Nanobody mutations against the Leptospira symmetrical bis(5'-nucleosyl)-tetraphosphatase, one variant at a time

Target sequence: MSEDDWIEFFSKEVPKHITESRWQHCLRVANFAKRLSDLNHNQNQKKAYLAGILHDITKQKKTEFHLDLFGIKNLLDQVKTMPKEAYHAWSAPIYIEIEFGYQDASVFQAIRSHTMGGKNMGLLEKILYASDFLGSEYAGRQELFPFWVEKVEKDLNFGVNLKASQTINNLIESKRPISETTLETYHNSLPKNTE
Starting nanobody (the binder): QVQLQESGGGLVQAGGSLRLSCAASRSTYDAFSMNWYRQPPGMQRELVATIAGRVNINYADSVKGRFTISRDRARNTVYLQMNSLKPEDTGVYYCNADFPDYLSGARYDYWGQGTQVTVSS

Predicted complex (target, then binder):
């Protein structure tokens, strides 16, 4: 199947696994990811769109669903310290591969990184990470949203830093642990001018 | 860690049909793909058909429209229905299960022993 065939298939399939509200979020993320891919001269625009529509396919599954998939792939030790809110980032690639036979290393790596980021993210990982924030209902309700969109379109690392900093603030306010990975994402996306 | 056994090969006249079966020693739900290969006399092994998940099915151009791969997950069995057979389809047919290593990105696979298909003119 071509990438266009996969986009058509998953556009019909993903809505069966999540709520309409979550599907609309996936569509916003996919459209931002396609746009940012274009603006950053990434020839993987179709993969960026796929990453967007796929990233939350297992988001609304029960904890047991994720753990069963991790068991099948012998990942339980690797994910046991991960917050439950990040489980879908790791279970979605497994589910997509086993259930539908789609596999793409770059799309799957972007999906795995989209919640906590990573120390040395590639271009598609950064695109999905930033797009997930811009596509969120939270971001869309903020007074600064039009400014954020403009800034991210001009500087993708601004978008990475924005999501990381907003995630950190939310975890502090809710008195929840901050992963070392999220802290590294914030640190590595700071402006070069450290003033 | 999985054993594969092919069956259903044999001698058939051109234009005939055969159905190959590949029985797995356990569930292959965790496999990325189940595949059929063939090795014609004196030639290299070549991919014939692939089934991955529910929807990802592919065929070599030389067999499209004549061969059908299918899977019965309850019986841990993969099939190759071969219709309109030609002498060129003669060879040893192998079943293959492909397992990616999710952490390393390496892939490993398992092979059956093969079943002979001979198509006489």

Both chains are numbered sequentially as shown, so the nanobody numbers are not from an antibody scheme. The structures and outcomes here are all computed; no measurement stands behind any of them.

The site on the target is mostly helical. Greasy side chains (W6, F9, I72, L75, W90, P93, I94, I98, F100) sit among acids (E13, E97, E99) and two basic residues (K73, R112), with M1, G101, Y102 and Q103 in loops. In the starting model, the binder's CDR1 places Y29 against target I72 and I98, F32 against E97, G101 and Q103, and the backbone of D30 in an H-bond with K73. In CDR2, R54 forms salt bridges with E13 and E99, V55 meets W6 and F9, and N56 H-bonds to the backbone of G101. In CDR3, Y102 lies among L75, P93, I94 and R112, L103 touches L75 and Q78, and R107 H-bonds to Q103.

Each variant below was built on the working design, meaning the best one so far, and compared with it.

1. The first variant was A106G, in CDR3. It was predicted to diminish binding strongly, so the starting design remained the working design. A106 had no steady contact with the target, and with glycine there the model could not settle on a way to dock the binder. Glycine is smaller and more flexible, which may have unsettled the loop, but the contacts cannot confirm that.

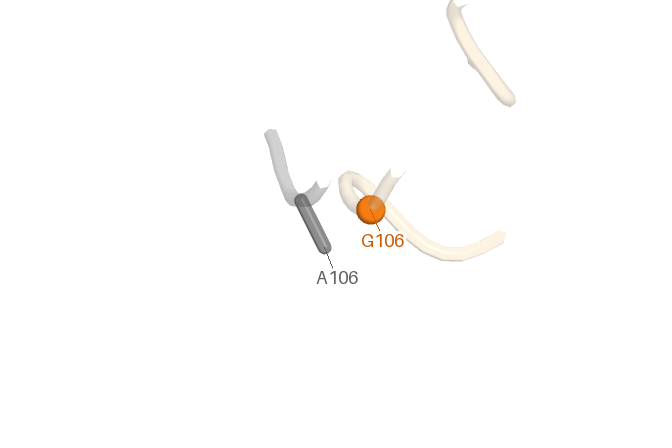
Close-up of A106G, old residue gray and new one orange, with no blue because no target residue is close enough to be drawn. Each close-up shows one of several predicted models, with close polar atoms joined by dashes; only those that persist from model to model count as bonds in the text.

2. D109N, near the end of CDR3, was more likely to bind, by the model, and became the working design. The mutation removes a negative charge while keeping a similar size. Neither D109 nor N109 held a steady contact with the target. The one listed change was elsewhere, where binder D30 now rested against target I72. That is too little to explain the gain.

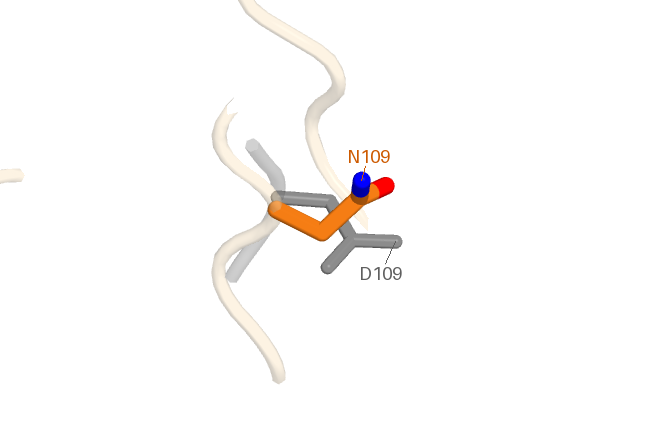
Close-up of D109N, where no target residue is close enough to be drawn.

3. Next came V55Q in CDR2, and predicted binding was essentially unchanged, so V55 stayed. Valine had been sitting against target W6 and F9. Glutamine kept both contacts and added M1, while binder L103 picked up W90. Swapping a greasy side chain for a longer polar one apparently cost nothing here, perhaps because the contact with the two aromatic residues survived.

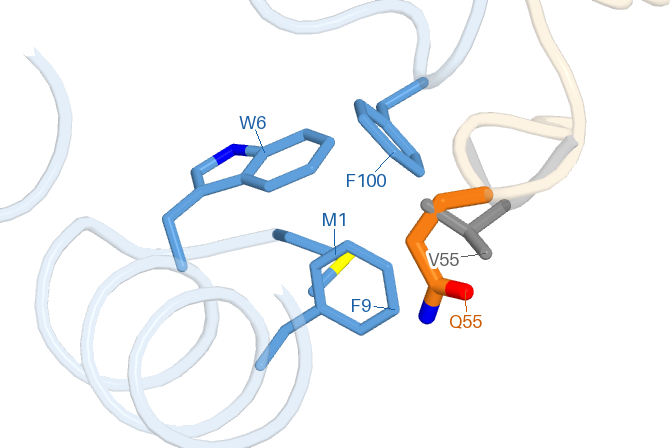
Close-up of V55Q beside target residues M1, W6, F9 and F100.

4. With D30Y, in CDR1, the variant was less likely to bind, by the model, and the mutation was not kept. D30 had touched target I72 and made a backbone H-bond to K73. Y30 still touched I72 but lost that H-bond, even as binder A52 gained G101 and V55 gained F100. A plausible reason is charge: aspartate is negative and suits a spot beside a lysine, whereas tyrosine is neutral.

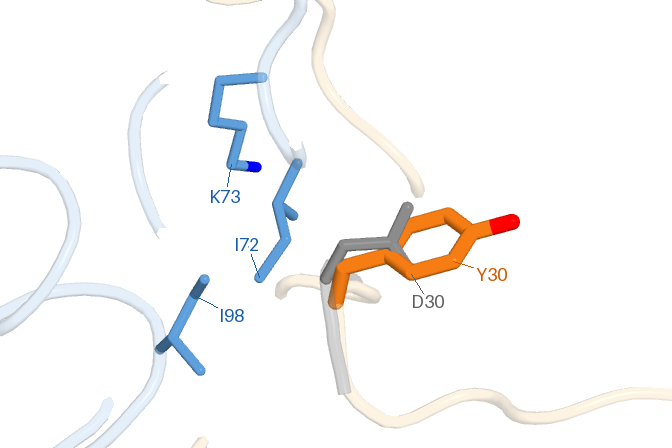
Close-up of D30Y beside target residues I72, K73 and I98.

5. The A52V mutation, in CDR2, was predicted to diminish binding by a wide margin, and the working design stood. A52 made only slight contact with target F100 and G101. With valine in its place, no dependable docked arrangement emerged. The added bulk may have been too much for a position this close to the target.

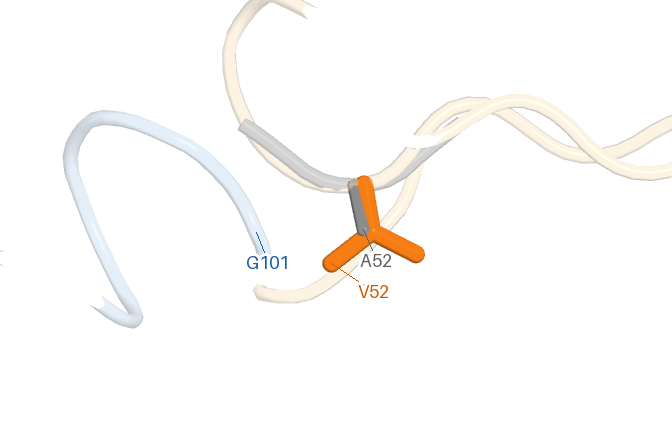
Close-up of A52V beside target residue G101.

6. V55M went back to the CDR2 position of the third variant, and this time the model predicted a large loss of binding. V55 was retained. The local contacts do not account for it: M55 still met target W6 and F9, and even gained a backbone-to-backbone H-bond with F100. The only listed loss was between binder Y102 and target L75. Length alone is a poor explanation, since glutamine is also longer than valine and was tolerated.

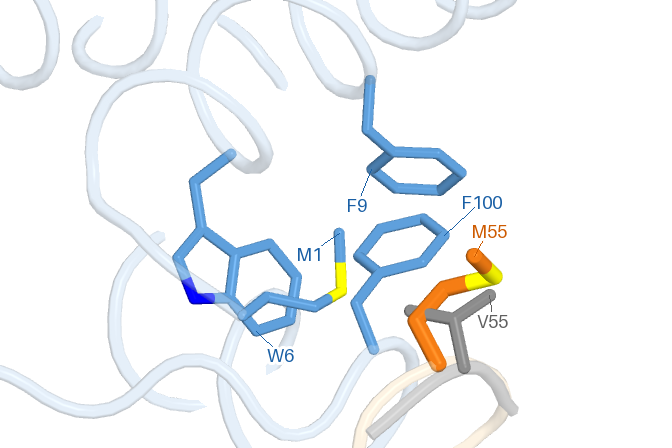
Close-up of V55M beside target residues M1, W6, F9 and F100.

7. Y102E, in CDR3, was far less likely to bind, by the model, so Y102 remained. The tyrosine had been lying against target K73, L75 and I94. Glutamate kept K73 and L75 but lost I94, and its negative charge came close to that of target E97. Putting a charge where an aromatic ring had met greasy residues is the probable problem, with repulsion from E97 adding to it.

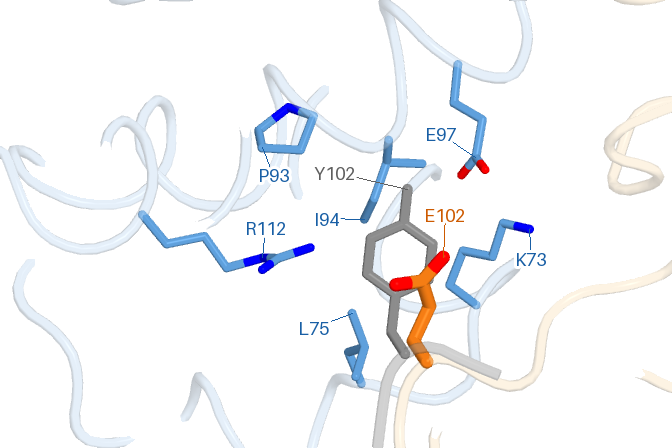
Close-up of Y102E beside target residues K73, L75, P93, I94, E97 and R112.

8. For F32M, in CDR1, predicted binding was diminished, and F32 was kept. The phenylalanine had good contact with target E97, G101 and Q103. Methionine managed only a light touch on E97 and Q103 and lost G101. Binder R107 also lost its H-bond to Q103, while V55 gained F100. The likely reason is the loss of the broad aromatic ring, which methionine's slim, flexible chain does not replace.

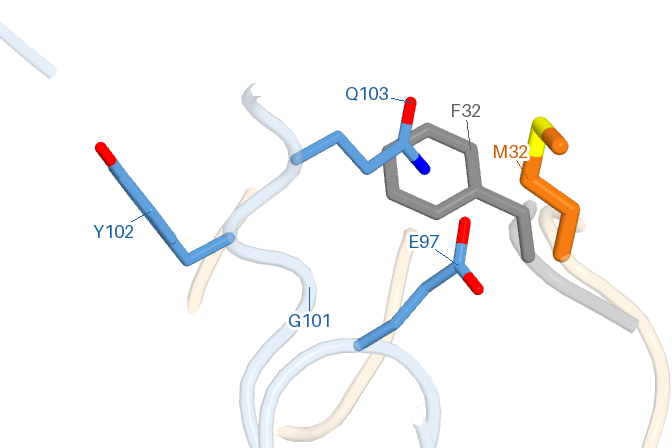
Close-up of F32M beside target residues E97, G101, Y102 and Q103.

9. A second mutation at the CDR1 position 30, D30I, also came out less likely to bind, by the model, and was dropped. Here I30 kept both the contact with target I72 and the backbone H-bond to K73, so losing that H-bond cannot be the general explanation at this position. Binder R73 even gained a salt bridge with E99, V55 gained F100 and L103 gained W90, though F32 lost G101 and Y102 lost L75. What tyrosine and isoleucine share is the missing negative charge near K73, which may be what counts.

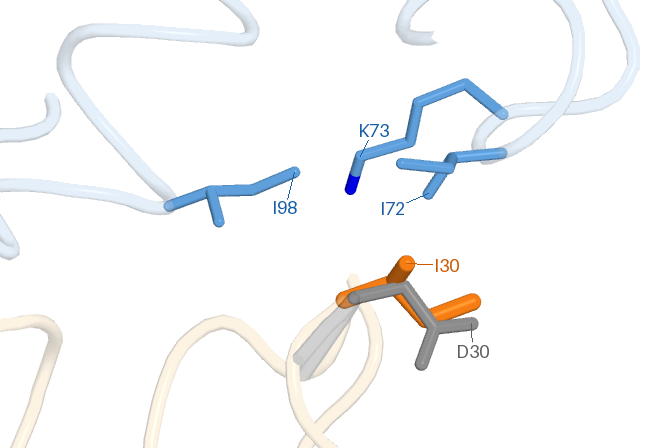
Close-up of D30I beside target residues I72, K73 and I98.

10. Y29S, in CDR1, was predicted to boost binding, and the working design now carried D109N and Y29S. Y29 had touched target I72 and I98 and H-bonded to E99; S29 kept only light contact with the two isoleucines. Elsewhere, binder D30 lost I72, V55 gained F100, and L103 traded L75 and Q78 for W90. On paper the site lost contacts, so the count does not explain the gain. One inference is that a small side chain simply fits better here.

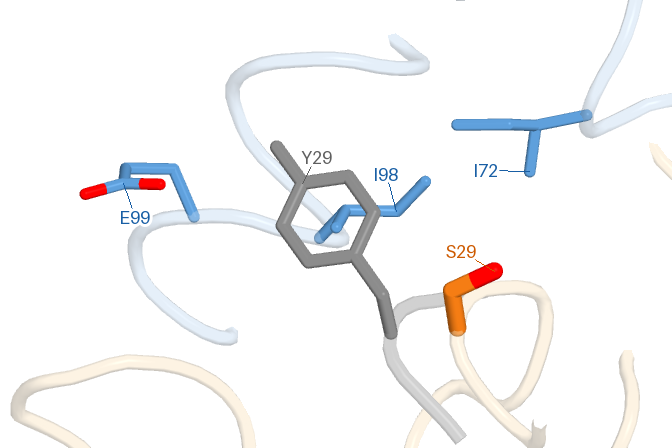
Close-up of Y29S beside target residues I72, I98 and E99.

11. P100V, in CDR3, was far more likely to bind, by the model, and joined D109N and Y29S in the working design. P100 had only grazed target K73, E97 and Q103, while V100 sat firmly against Q103. Around it, binder D30 regained I72, R73 formed an H-bond to the backbone of I98, and the backbone of Y102 formed one to R112. Against that, Y102 lost P93 and R107 lost its H-bond to Q103. Valine's compact greasy side chain seems to suit the spot, though the contacts do not show how much of the gain comes from the changes around it.

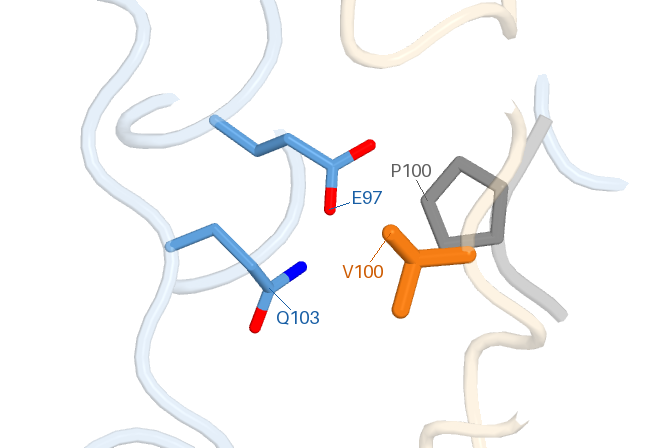
Close-up of P100V beside target residues E97 and Q103.

12. Y102R returned to the CDR3 tyrosine, and binding was predicted to diminish severely; Y102 stayed. In the working design this tyrosine met target L75, W90, I94 and R112, with a side-chain H-bond to the backbone of W90 and a backbone H-bond to R112. With arginine, the model found no placement it could trust. As with glutamate, a charged side chain had replaced an aromatic one in greasy surroundings, and arginine would also bring a positive charge near target R112.

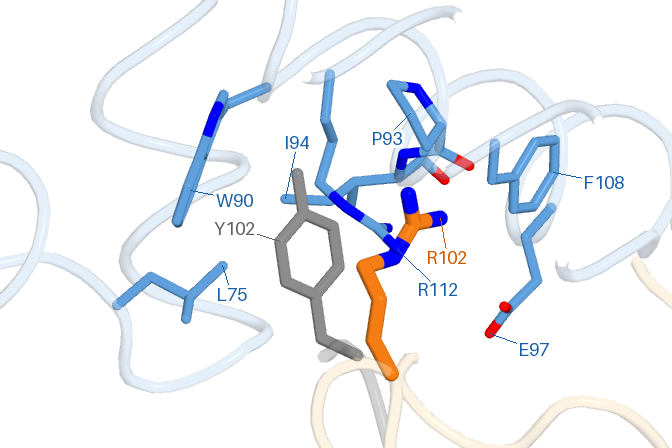
Y102R laid onto the earlier design's pose, beside target residues L75, W90, P93, I94, E97, F108 and R112.

13. F32V, in CDR1, was less likely to bind, by the model, and F32 was retained. Valine still met target E97 but lost G101 and Q103. Binder D30 lost I72, V100 lost Q103 and the backbone of Y102 lost its H-bond to R112, with only a contact between L103 and L75 gained. Valine, like methionine, lacks the aromatic ring, and that is a fair guess at the cause.

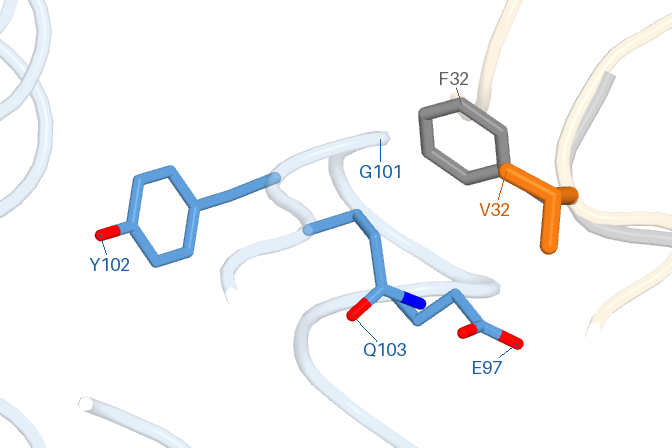
Close-up of F32V beside target residues E97, G101, Y102 and Q103.

14. S29L, at the CDR1 position altered earlier, was predicted to diminish binding greatly, so serine was kept. S29 made just light contact with target I72 and I98. Leucine might look like a natural partner for two isoleucines, yet the model gave no reliable docked arrangement. Like the original tyrosine, leucine is much larger than serine, so size may again be the issue.

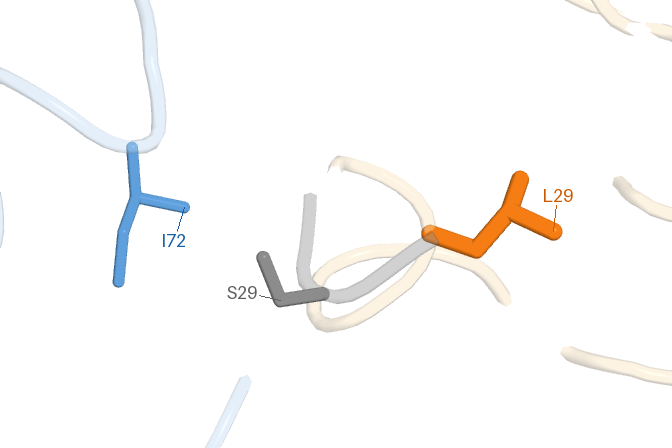
S29L laid onto the earlier design's pose, beside target residue I72.

15. N56S, in CDR2, was far less likely to bind, by the model, and N56 remained. Asparagine had rested against target W6 and G101 and H-bonded through its side chain to the backbone of G101. Serine kept only faint contact with W6, F100 and G101, without the H-bond. Binder D30 also lost I72, R54 lost F100, and R73 lost its H-bond to I98. Serine is polar too, but shorter, and probably cannot do the same job.

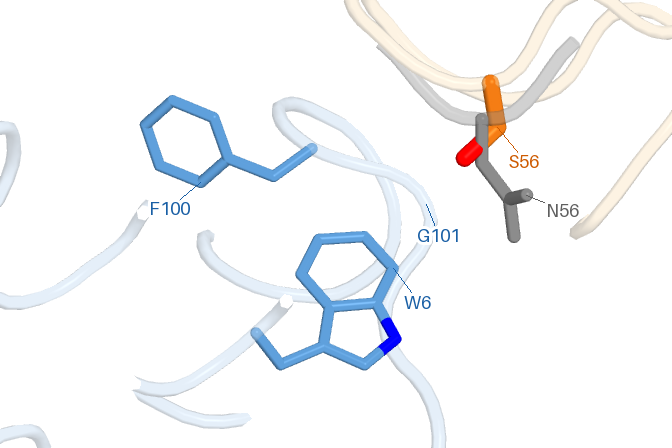
Close-up of N56S beside target residues W6, F100 and G101.

16. G53V, in CDR2, brought another large predicted drop in binding, and G53 was kept. The glycine lay lightly against target I98, E99, F100 and G101. Once valine replaced it, the model could not place the binder with any confidence. Adding a side chain at a position already this near the target probably causes crowding.

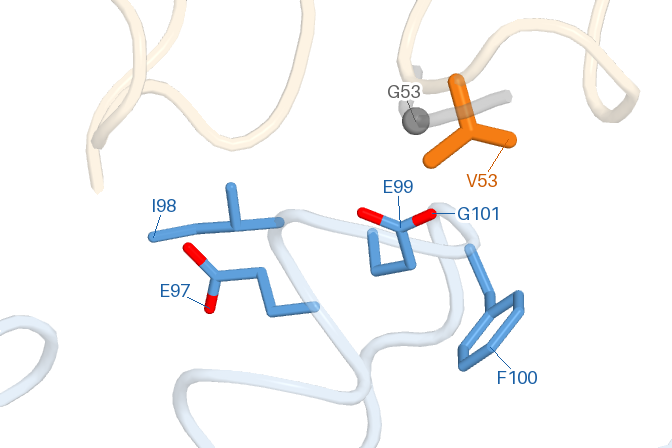
G53V laid onto the earlier design's pose, beside target residues E97, I98, E99, F100 and G101.

The best design overall was therefore the start plus Y29S + P100V + D109N, and by the model it is far more likely to bind than the starting nanobody.

Final nanobody: QVQLQESGGGLVQAGGSLRLSCAASRSTSDAFSMNWYRQPPGMQRELVATIAGRVNINYADSVKGRFTISRDRARNTVYLQMNSLKPEDTGVYYCNADFVDYLSGARYNYWGQGTQVTVSS

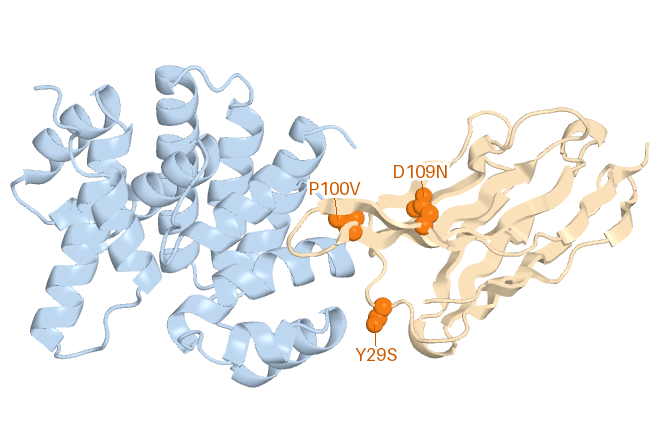
The whole final complex, target pale blue and binder pale orange, with the side chains that differ from the start shown as orange spheres.

So what does this target want from a binder? The predictions favor an aromatic side chain at 102, set among target L75, W90, I94 and R112; both charged replacements fared very badly. They also favor an aromatic at 32, over E97, G101 and Q103, where methionine and valine each fell short. At 56, asparagine is favored for its reach to the backbone of G101, though serine was the only alternative tried.

Next to K73, an acid at 30 looks best, since two neutral replacements lost ground. Binder R54, between E13 and E99, has the right charge for its surroundings, but it was never mutated, so its importance is untested. Position 55 is harder to read: valine and glutamine scored alike against W6 and F9, while methionine did much worse for no visible reason.

Small residues are favored where the loops run close to the target: serine at 29, alanine at 52 and glycine at 53. Bulk is the thing to avoid there. At 100, valine against Q103 is preferred to proline. Finally, 106 and 109 affected the prediction without steady target contacts of their own, so a residue that touches nothing still deserves care.